A glutamate on a helix sits amid the site studied here, flanked by leucines, a tyrosine and several loops. The target is a DUF2087 domain-containing protein from Deinococcus, possibly a single domain of it, and the binder is a nanobody. All structures and outcomes below are computed, and none has been measured.

Target sequence: MSLTSLVQGSADVPFVEDPYEQRVLRAFLRGGKLLQIPAQRKKRDVVLRFLAGLFEPERRYPEAEVNALLGEYHPDFFTLRRELVGAGLLEREQGEYWRPEPTETPSRL

Starting nanobody: QVQLVESGGGLVQAGGTLKLSCAASGSISSFQAMAWYRQAPGKQRELVASIYRYGGTYYADSVKGRFTISKDNAENTLYLRMNSLKPEDTAVYYCKARSVISSDRDSYWGQGTQVTVSS

Co-folded model of the target and the binder:
Amino acid sequence: MSLTSLVQGSADVPFVEDPYEQRVLRAFLRGGKLLQIPAQRKKRDVVLRFLAGLFEPERRYPEAEVNALLGEYHPDFFTLRRELVGAGLLEREQGEYWRPEPTETPSRL
Amino acid sequence: QVQLVESGGGLVQAGGTLKLSCAASGSISSFQAMAWYRQAPGKQRELVASIYRYGGTYYADSVKGRFTISKDNAENTLYLRMNSLKPEDTAVYYCKARSVISSDRDSYWGQGTQVTVSS
Repeated sequence: MSLTSLVQGSADVPFVEDPYEQRVLRAFLRGGKLLQIPAQRKKRDVVLRFLAGLFEPERRYPEAEVNALLGEYHPDFFTLRRELVGAGLLEREQGEYWRPEPTETPSRL
Repeated sequence: QVQLVESGGGLVQAGGTLKLSCAASGSISSFQAMAWYRQAPGKQRELVASIYRYGGTYYADSVKGRFTISKDNAENTLYLRMNSLKPEDTAVYYCKARSVISSDRDSYWGQGTQVTVSS
């Protein structure tokens, strides 16, 4: 790995302001892959929020696309998908997935 | 901001082949996803194919086996190879890129390139 990839703000581990969350992401995302699904709930929730952020907030995804996107990070995309739905980070209806609608923007006039 | 410019569209007879290119003004290696969409007259824009940062792909059912999405990180270019074209593939084709690593998490769209397939 070159120092240039580190300076360019590697896409493998995004910057997050919370130091604990940053440490969790750095520990569980290696080379852009999820090493394992964290067993501890607090750590798992950090990873799941990161994975949810891979989805566009105003778009519906067919299940096959969800599988392909999550499979980029871990081969057990079925478990990841189930965990995301169970945590309320994705919603599902009839084979389509989406992020729950964000709260209304206060500046909407 | 990253600009995307599509090229390679045109008029082709049914059964023909075209290769679309989408040149980016900056590095594409960090985009979480890049995709081709298309919009035919009177229809909604639809996803054609996606390619993800580490090479995973997704294809709409209507194009599976005929279209191939690929990218070249060194050339900062996304491609769509379209084989066995049908009149139903006639549309404006758009390139899209999405980043989730930067703080703005933006999607970028090209201006589109016309593909017309004559019978």

Numbering is sequential along each chain, not by an antibody scheme. The glutamate is target E72, which accepts hydrogen bonds from the nanobody's CDR2 backbone. Also in CDR2, Y52 and Y58 lie against the helix bearing target E65 and A68, while R53 and Y54 reach target D12. In CDR3, K96 pairs with target E56, and R98 hydrogen-bonds to the backbone just before it. Q32 of CDR1 and V100 of CDR3 rest on target L54.

Substitutions are always in the nanobody. Each mutant is built on and compared with the running best, initially the starting design.

## Mutant 1

Y52->S/Y58->F/I101->V ranks far worse. Y52 had hydrogen-bonded to target E65 and covered A68, L69 and E72, whereas serine only grazes L69. The nanobody docks differently, with F58 leaving target P62, A64 and E65 for R59, and V101 leaving A11 for R49, A52 and R99. Losing the ring at 52 is a plausible cause, though it is not isolated.

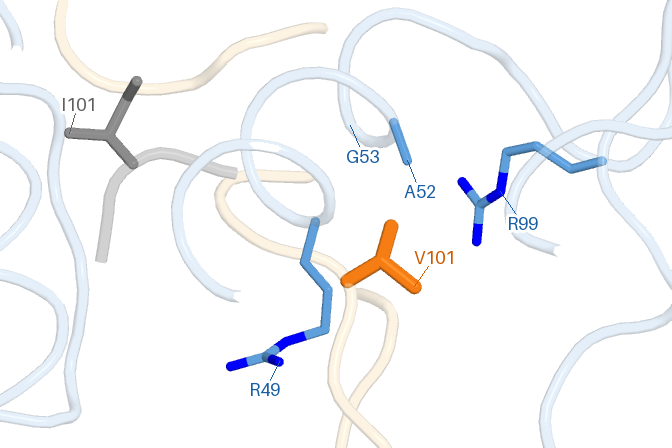
I101->V near target R49, A52, G53 and R99, with the old binder laid onto the new pose; close-ups show old side chains gray, new ones orange and target residues blue. In every panel, a dashed line is a polar contact in that particular model; only those that persist from model to model count as bonds in the text.

## Mutant 2

S50->T/Y52->H/Y54->T/Y58->D underperforms badly in silico. The pose changes, and none of the new residues keeps a steady contact. Smaller polar groups replace the CDR2 tyrosines, probably removing much of the packing surface, and the aspartate adds negative charge where Y58 faced target E65.

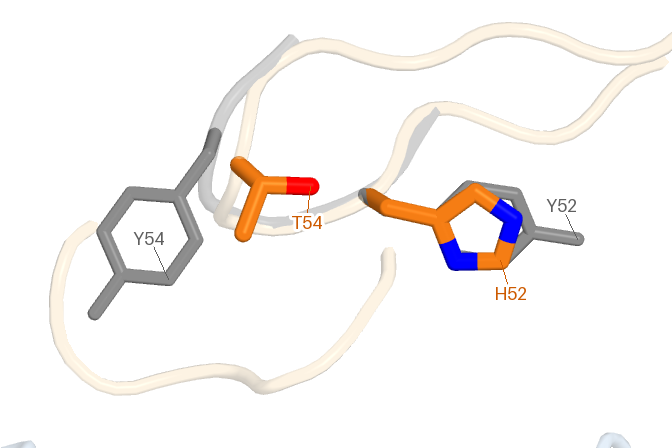
Y54->T and Y52->H, with the old binder laid onto the new pose and no target residue near enough to draw.

## Mutant 3

Q32->N is strongly disfavored by the calculation, which finds no reliable docking. Glutamine packs on target L54, and asparagine offers the same amide on a chain one carbon shorter. Reach may therefore matter, although that modest contact hardly explains so large an effect.

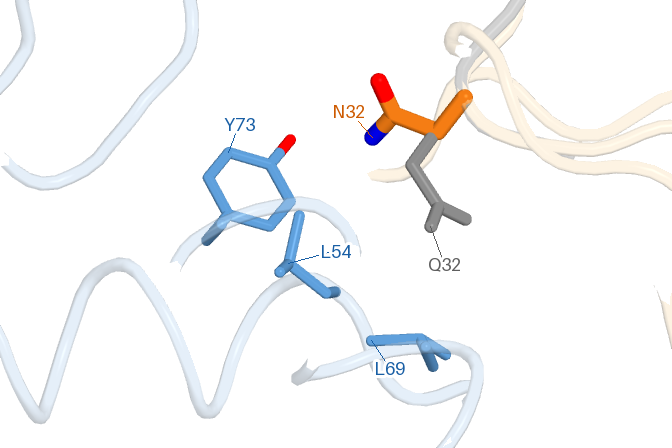
Q32->N laid onto the earlier pose, beside target L54, L69 and Y73.

## Mutant 4

Y52->I/R53->Y/Y58->F/S107->K ranks much worse, and its placement on the target is uncertain. Tyrosine cannot reproduce the salt bridge from R53 to target D12, and isoleucine lacks the flat face that Y52 lays on the helix. The lost hydroxyl at 58 and the lysine at 107, formerly marginal to target E56, may also contribute.

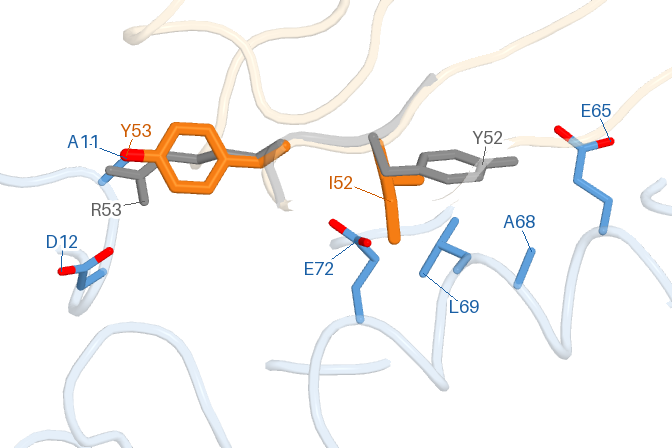
R53->Y and Y52->I laid onto the earlier pose, with target A11, D12, E65, A68, L69 and E72.

## Mutant 5

Q32->D ranks worse. Aspartate only brushes target L54 and Y73, and new packing of nanobody Y54 on target K33 does not compensate. Both shortened side chains at 32 have now lost ground, suggesting that glutamine's length is useful.

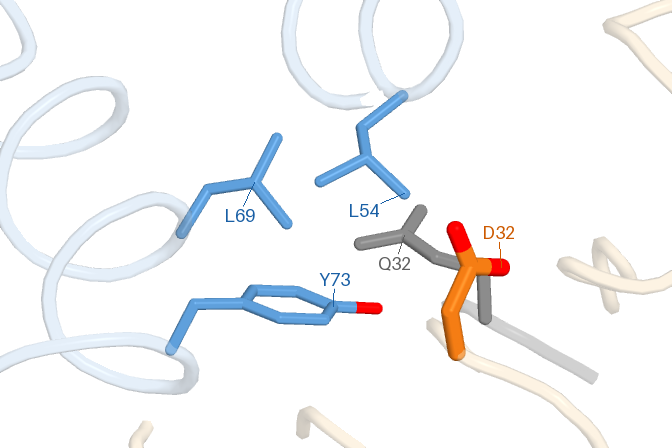
Q32->D next to target L54, L69 and Y73.

## Mutant 6

Y54->I underperforms by a wide margin and yields no dependable pose. The tyrosine had hydrogen-bonded to target D12 and packed on G32 and E72, while its backbone bonded to E72. Isoleucine removes the ring and hydroxyl, and it also branches at the beta carbon, where it could crowd the loop's backbone. This mutant cannot separate those explanations.

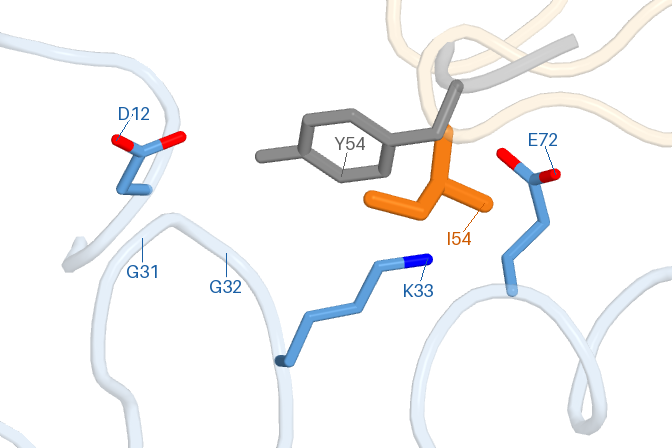
Y54->I laid onto the earlier pose, among target D12, G31, G32, K33 and E72.

## Mutant 7

S30->G/S50->Q/Y58->T/K96->I is heavily disfavored, with no settled docking. The serines made only glancing contact, with target A11 and E65 respectively. The likelier losses are the ring of Y58, spread over target P62, A64 and E65, and the salt bridge from K96 to target E56.

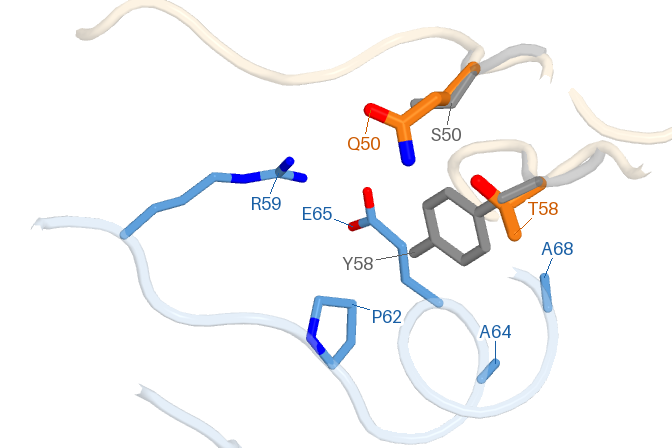
Y58->T and S50->Q laid onto the earlier pose, facing target R59, P62, A64, E65 and A68.

## Mutant 8

Q32->Y/Y54->L/I101->Q ranks far below the running best and cannot be placed reliably. A bulky ring replaces the glutamine on target L54, position 54 gives up its hydrogen bond to target D12, and a polar amide replaces the isoleucine on target A11. Their separate effects are unknown.

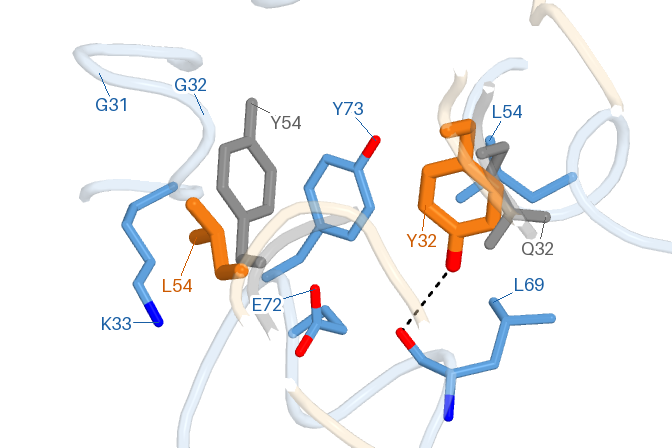
Y54->L and Q32->Y with target G31, G32, K33, L54, L69, E72 and Y73.

## Mutant 9

R53->N/K96->P/R98->Y underperforms severely, leaving the docking unresolved. It removes the salt bridges to target D12 and E56, along with the arginine that bonded to the backbone of target G53, L54 and F55. Proline may also distort the base of CDR3. With so much disturbed, no single substitution can be judged.

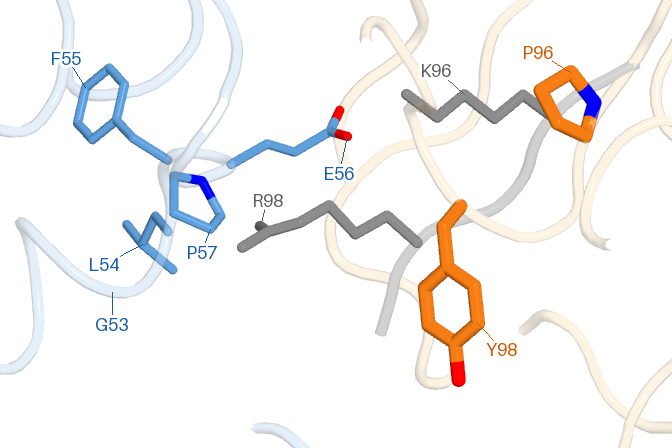
R98->Y and K96->P laid onto the earlier pose, along target G53, L54, F55, E56 and P57.

## Mutant 10

The calculation strongly disfavors S30->A/G55->P/Y58->G/R98->K and gives no trustworthy pose. Positions 30 and 55 had little contact, but proline constrains the CDR2 turn beside target E72. Glycine erases the packing of Y58, and lysine keeps the charge of R98 without its broad hydrogen-bonding group.

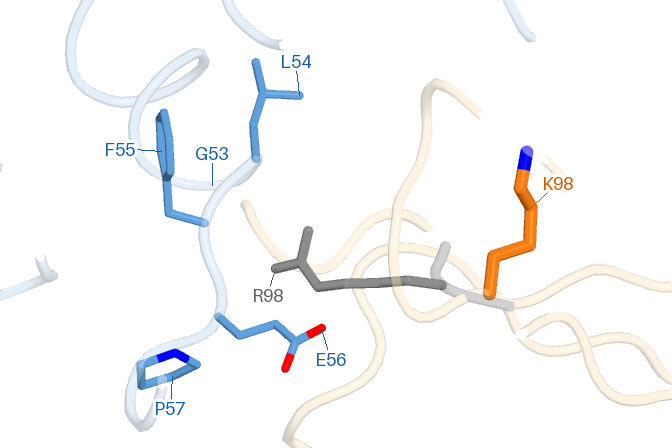
R98->K beside target G53, L54, F55, E56 and P57.

## Mutant 11

S50->T/R98->L/I101->K ranks worse. Threonine gains a hydrogen bond to target E65, but L98 retains only packing on E56, since leucine's side chain cannot bond to the target backbone. K101 loses the contact with target A11, and nanobody Y54 stops packing on E72. These losses appear to outweigh the gain.

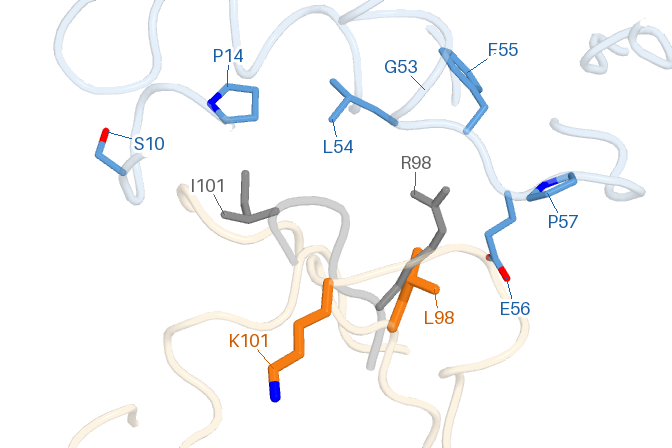
R98->L and I101->K with target S10, P14 and G53 through P57.

## Mutant 12

Y52->F/Y54->L/R105->G outperforms the starting design in silico and becomes the running best. F52 keeps a ring against target E65, A68, L69 and E72. Its hydroxyl is gone, but nanobody S50 now hydrogen-bonds to E65 instead. Leucine at 54 trades target D12 and G32 for K33, keeping both its packing and its backbone bond at E72. Position 105 has no steady contact before or after.

The credit cannot be divided, but neither tyrosine hydroxyl is indispensable. Since leucine is tolerated here, branching near the backbone becomes the likelier fault in mutant 6, and mutant 8 may have suffered from its other substitutions.

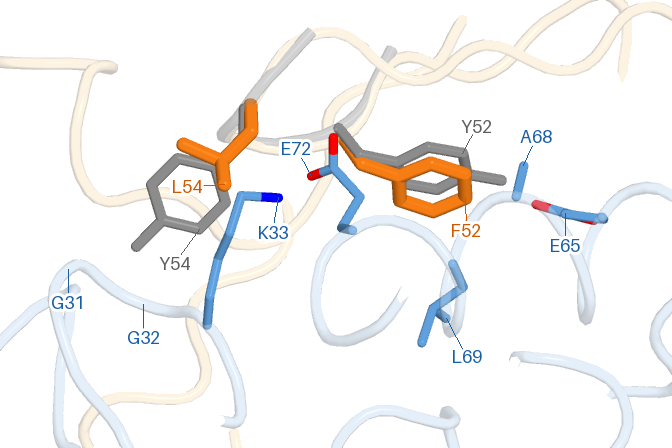
Y52->F and Y54->L against target G31, G32, K33, E65, A68, L69 and E72.

## Mutant 13

S30->I/R53->F/Y58->R ranks far worse, with no credible docking. Phenylalanine cannot pair with target D12 as R53 does, and a flexible cation replaces the ring on target P62, A64 and E65. Isoleucine also adds bulk near target A11. The result echoes earlier mutants that altered 53 or 58.

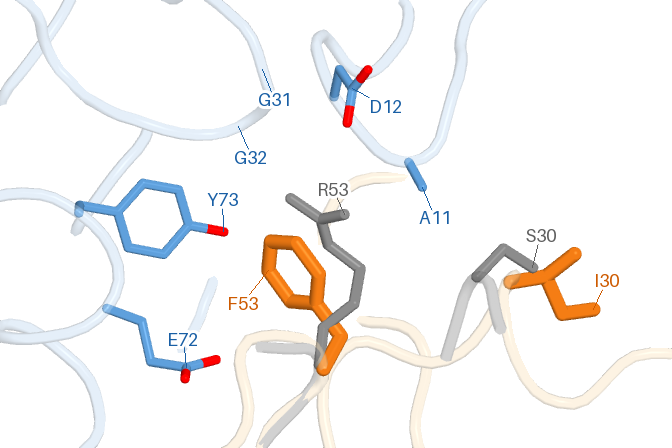
R53->F and S30->I laid onto the earlier pose, near target A11, D12, G31, G32, E72 and Y73.

## Mutant 14

F52->M/L54->K/Y58->M falls far behind in the ranking, and the pose shifts. M52 moves to target L54, M58 to target R59, and K54 to target Y73 and the backbone of G32. Nanobody residues 53 to 55 lose their backbone bonds to E72, and S50 loses E65. New bonds from nanobody Y37 and R98 to target E56 do not rescue it. Flexible chains seem to position CDR2 less well than rings.

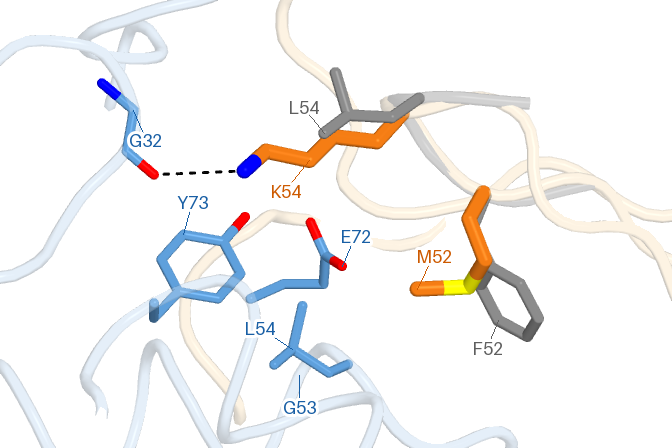
L54->K and F52->M near target G32, G53, L54, E72 and Y73, with the old binder laid onto the new pose.

## Mutant 15

L54->F ranks better and is carried forward. Phenylalanine keeps the contacts with target K33 and E72 and adds G32. A flat ring plausibly suits a glycine, whose backbone lies uncovered. Elsewhere, nanobody I101 gains packing on target G9 and S10, while G55 loses its backbone bond to E72. As a lone substitution, this gain belongs to position 54.

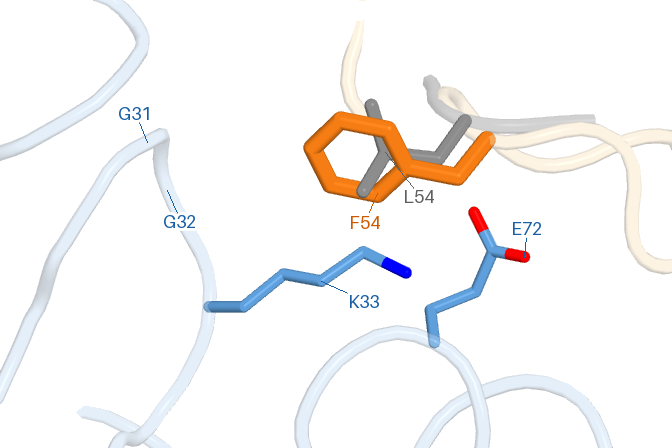
L54->F beside target G31, G32, K33 and E72.

## Mutant 16

V100->I ranks about level, so valine stays. The larger side chain packs on target F50 instead of L54, apparently exchanging one hydrophobic contact for another of similar value.

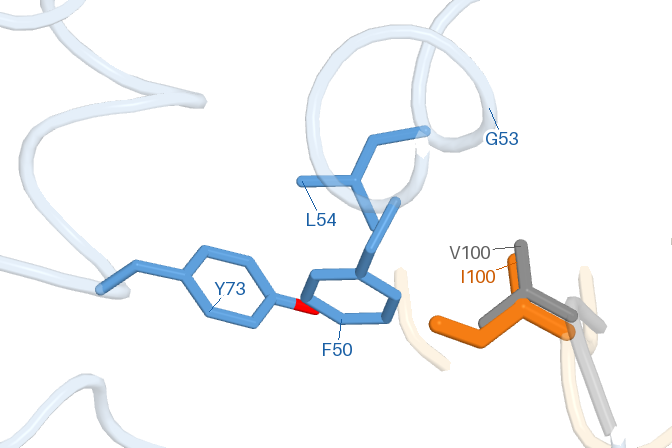
V100->I with target F50, G53, L54 and Y73.

## Mutant 17

Q32->H/F52->N/V100->T/I101->V is sharply disfavored and has no well-defined pose. Asparagine replaces the ring over target A68 and L69, both residues on target L54 change, and the side chain on target G9 and S10 shrinks. Weaker hydrophobic packing is a reasonable inference.

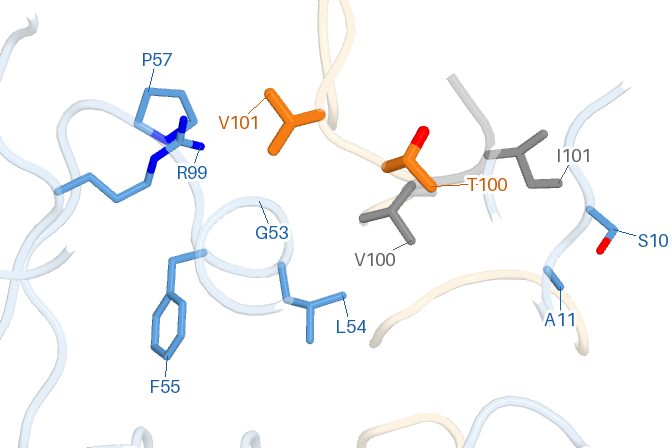
I101->V and V100->T laid onto the earlier pose, with target S10, A11, G53, L54, F55, P57 and R99.

## Mutant 18

A33->S/G56->S/R98->Y/S103->G is favored by the calculation and becomes the running best. S56 keeps the backbone bond to target E72, adds a side-chain bond to it, and packs on A68 and E72. Y98 still bonds to the backbone of target G53 and F55 and lies across L54 through P57, without arginine's positive charge near target R99. S33 only skims target E56, and G103 makes no steady contact.

Nanobody Q32 now hydrogen-bonds to target Y73, F54 packs on Y73, and G55 regains its bond to E72. In exchange, F52 stops packing on E72 and I101 leaves G9 and S10. S56 and Y98 are the likeliest contributors, though neither is isolated. Mutant 9 also carried Y98, so its other substitutions probably explain its fall.

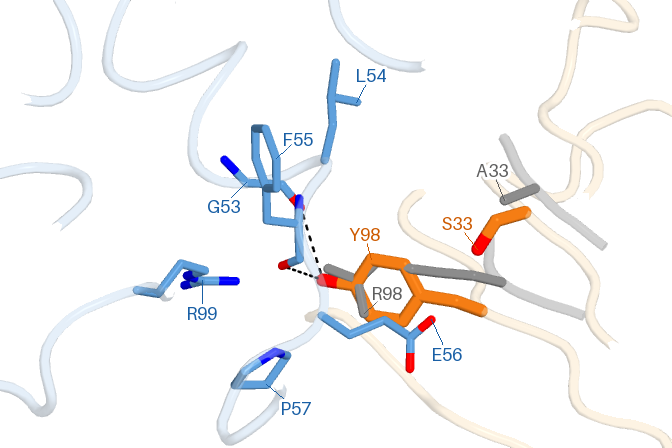
R98->Y and A33->S near target G53 through P57 and R99.

## Mutant 19

S30->H/R53->K/G55->T/S56->I underperforms greatly. H30 packs on target A11, but K53 scarcely reaches A11 or D12 despite keeping its charge. T55 and I56 lose their hydrogen bonds to target E72, leaving I56 with only A68. Bulky, beta-branched residues probably disturb the turn that presents its backbone to the glutamate.

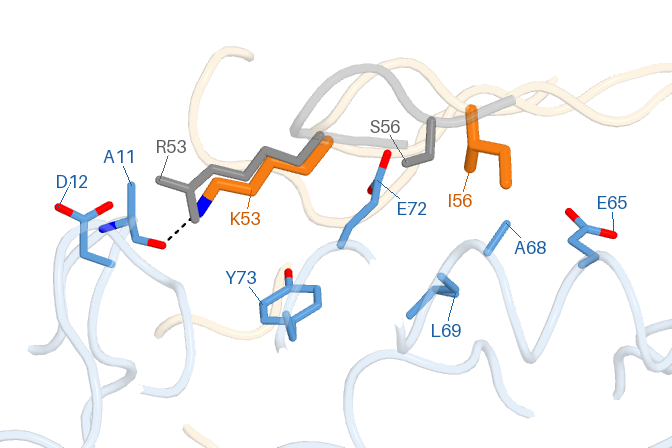
S56->I and R53->K with target A11, D12, E65, A68, L69, E72 and Y73.

## The final design

Mutant 18 is the overall best. It ranks far better than the start, and its interface is predicted with confidence. It accumulates A33->S/Y52->F/Y54->F/G56->S/R98->Y/S103->G/R105->G.

Final nanobody: QVQLVESGGGLVQAGGTLKLSCAASGSISSFQSMAWYRQAPGKQRELVASIFRFGSTYYADSVKGRFTISKDNAENTLYLRMNSLKPEDTAVYYCKAYSVISGDGDSYWGQGTQVTVSS

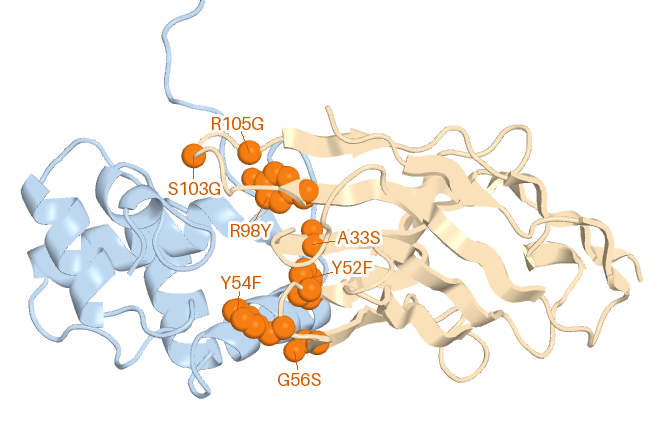
The final complex, with the target pale blue, the nanobody pale orange and side chains that differ from the start as orange spheres.

## What the target wants

The predictions favor a CDR2 turn, residues 53 to 56, that directs its backbone at target E72, with glycine at 55 and serine at 56. Around it they favor rings: phenylalanine at 52 on target A68 and L69, phenylalanine at 54 on target G32, K33 and Y73, and tyrosine at 58 on target P62, A64 and E65. S50 supplies a hydrogen bond to E65, and R53 a salt bridge to D12. Every mutant altering 53 or 58 ranks far worse, though neither position is tested alone.

Outside CDR2, the calculation prefers glutamine at 32 to reach target L54 and Y73, and the best design keeps K96 paired with target E56. Position 98 appears to need a large side chain that can hydrogen-bond to the target backbone, such as tyrosine. Valine or isoleucine serves at 100, and isoleucine at 101 covers target A11.

The choices to avoid, on these predictions, are a shortened side chain at 32, beta branching or proline in the CDR2 turn, small or flexible replacements for the rings at 52 and 58, and loss of the charges that meet target D12 and E56.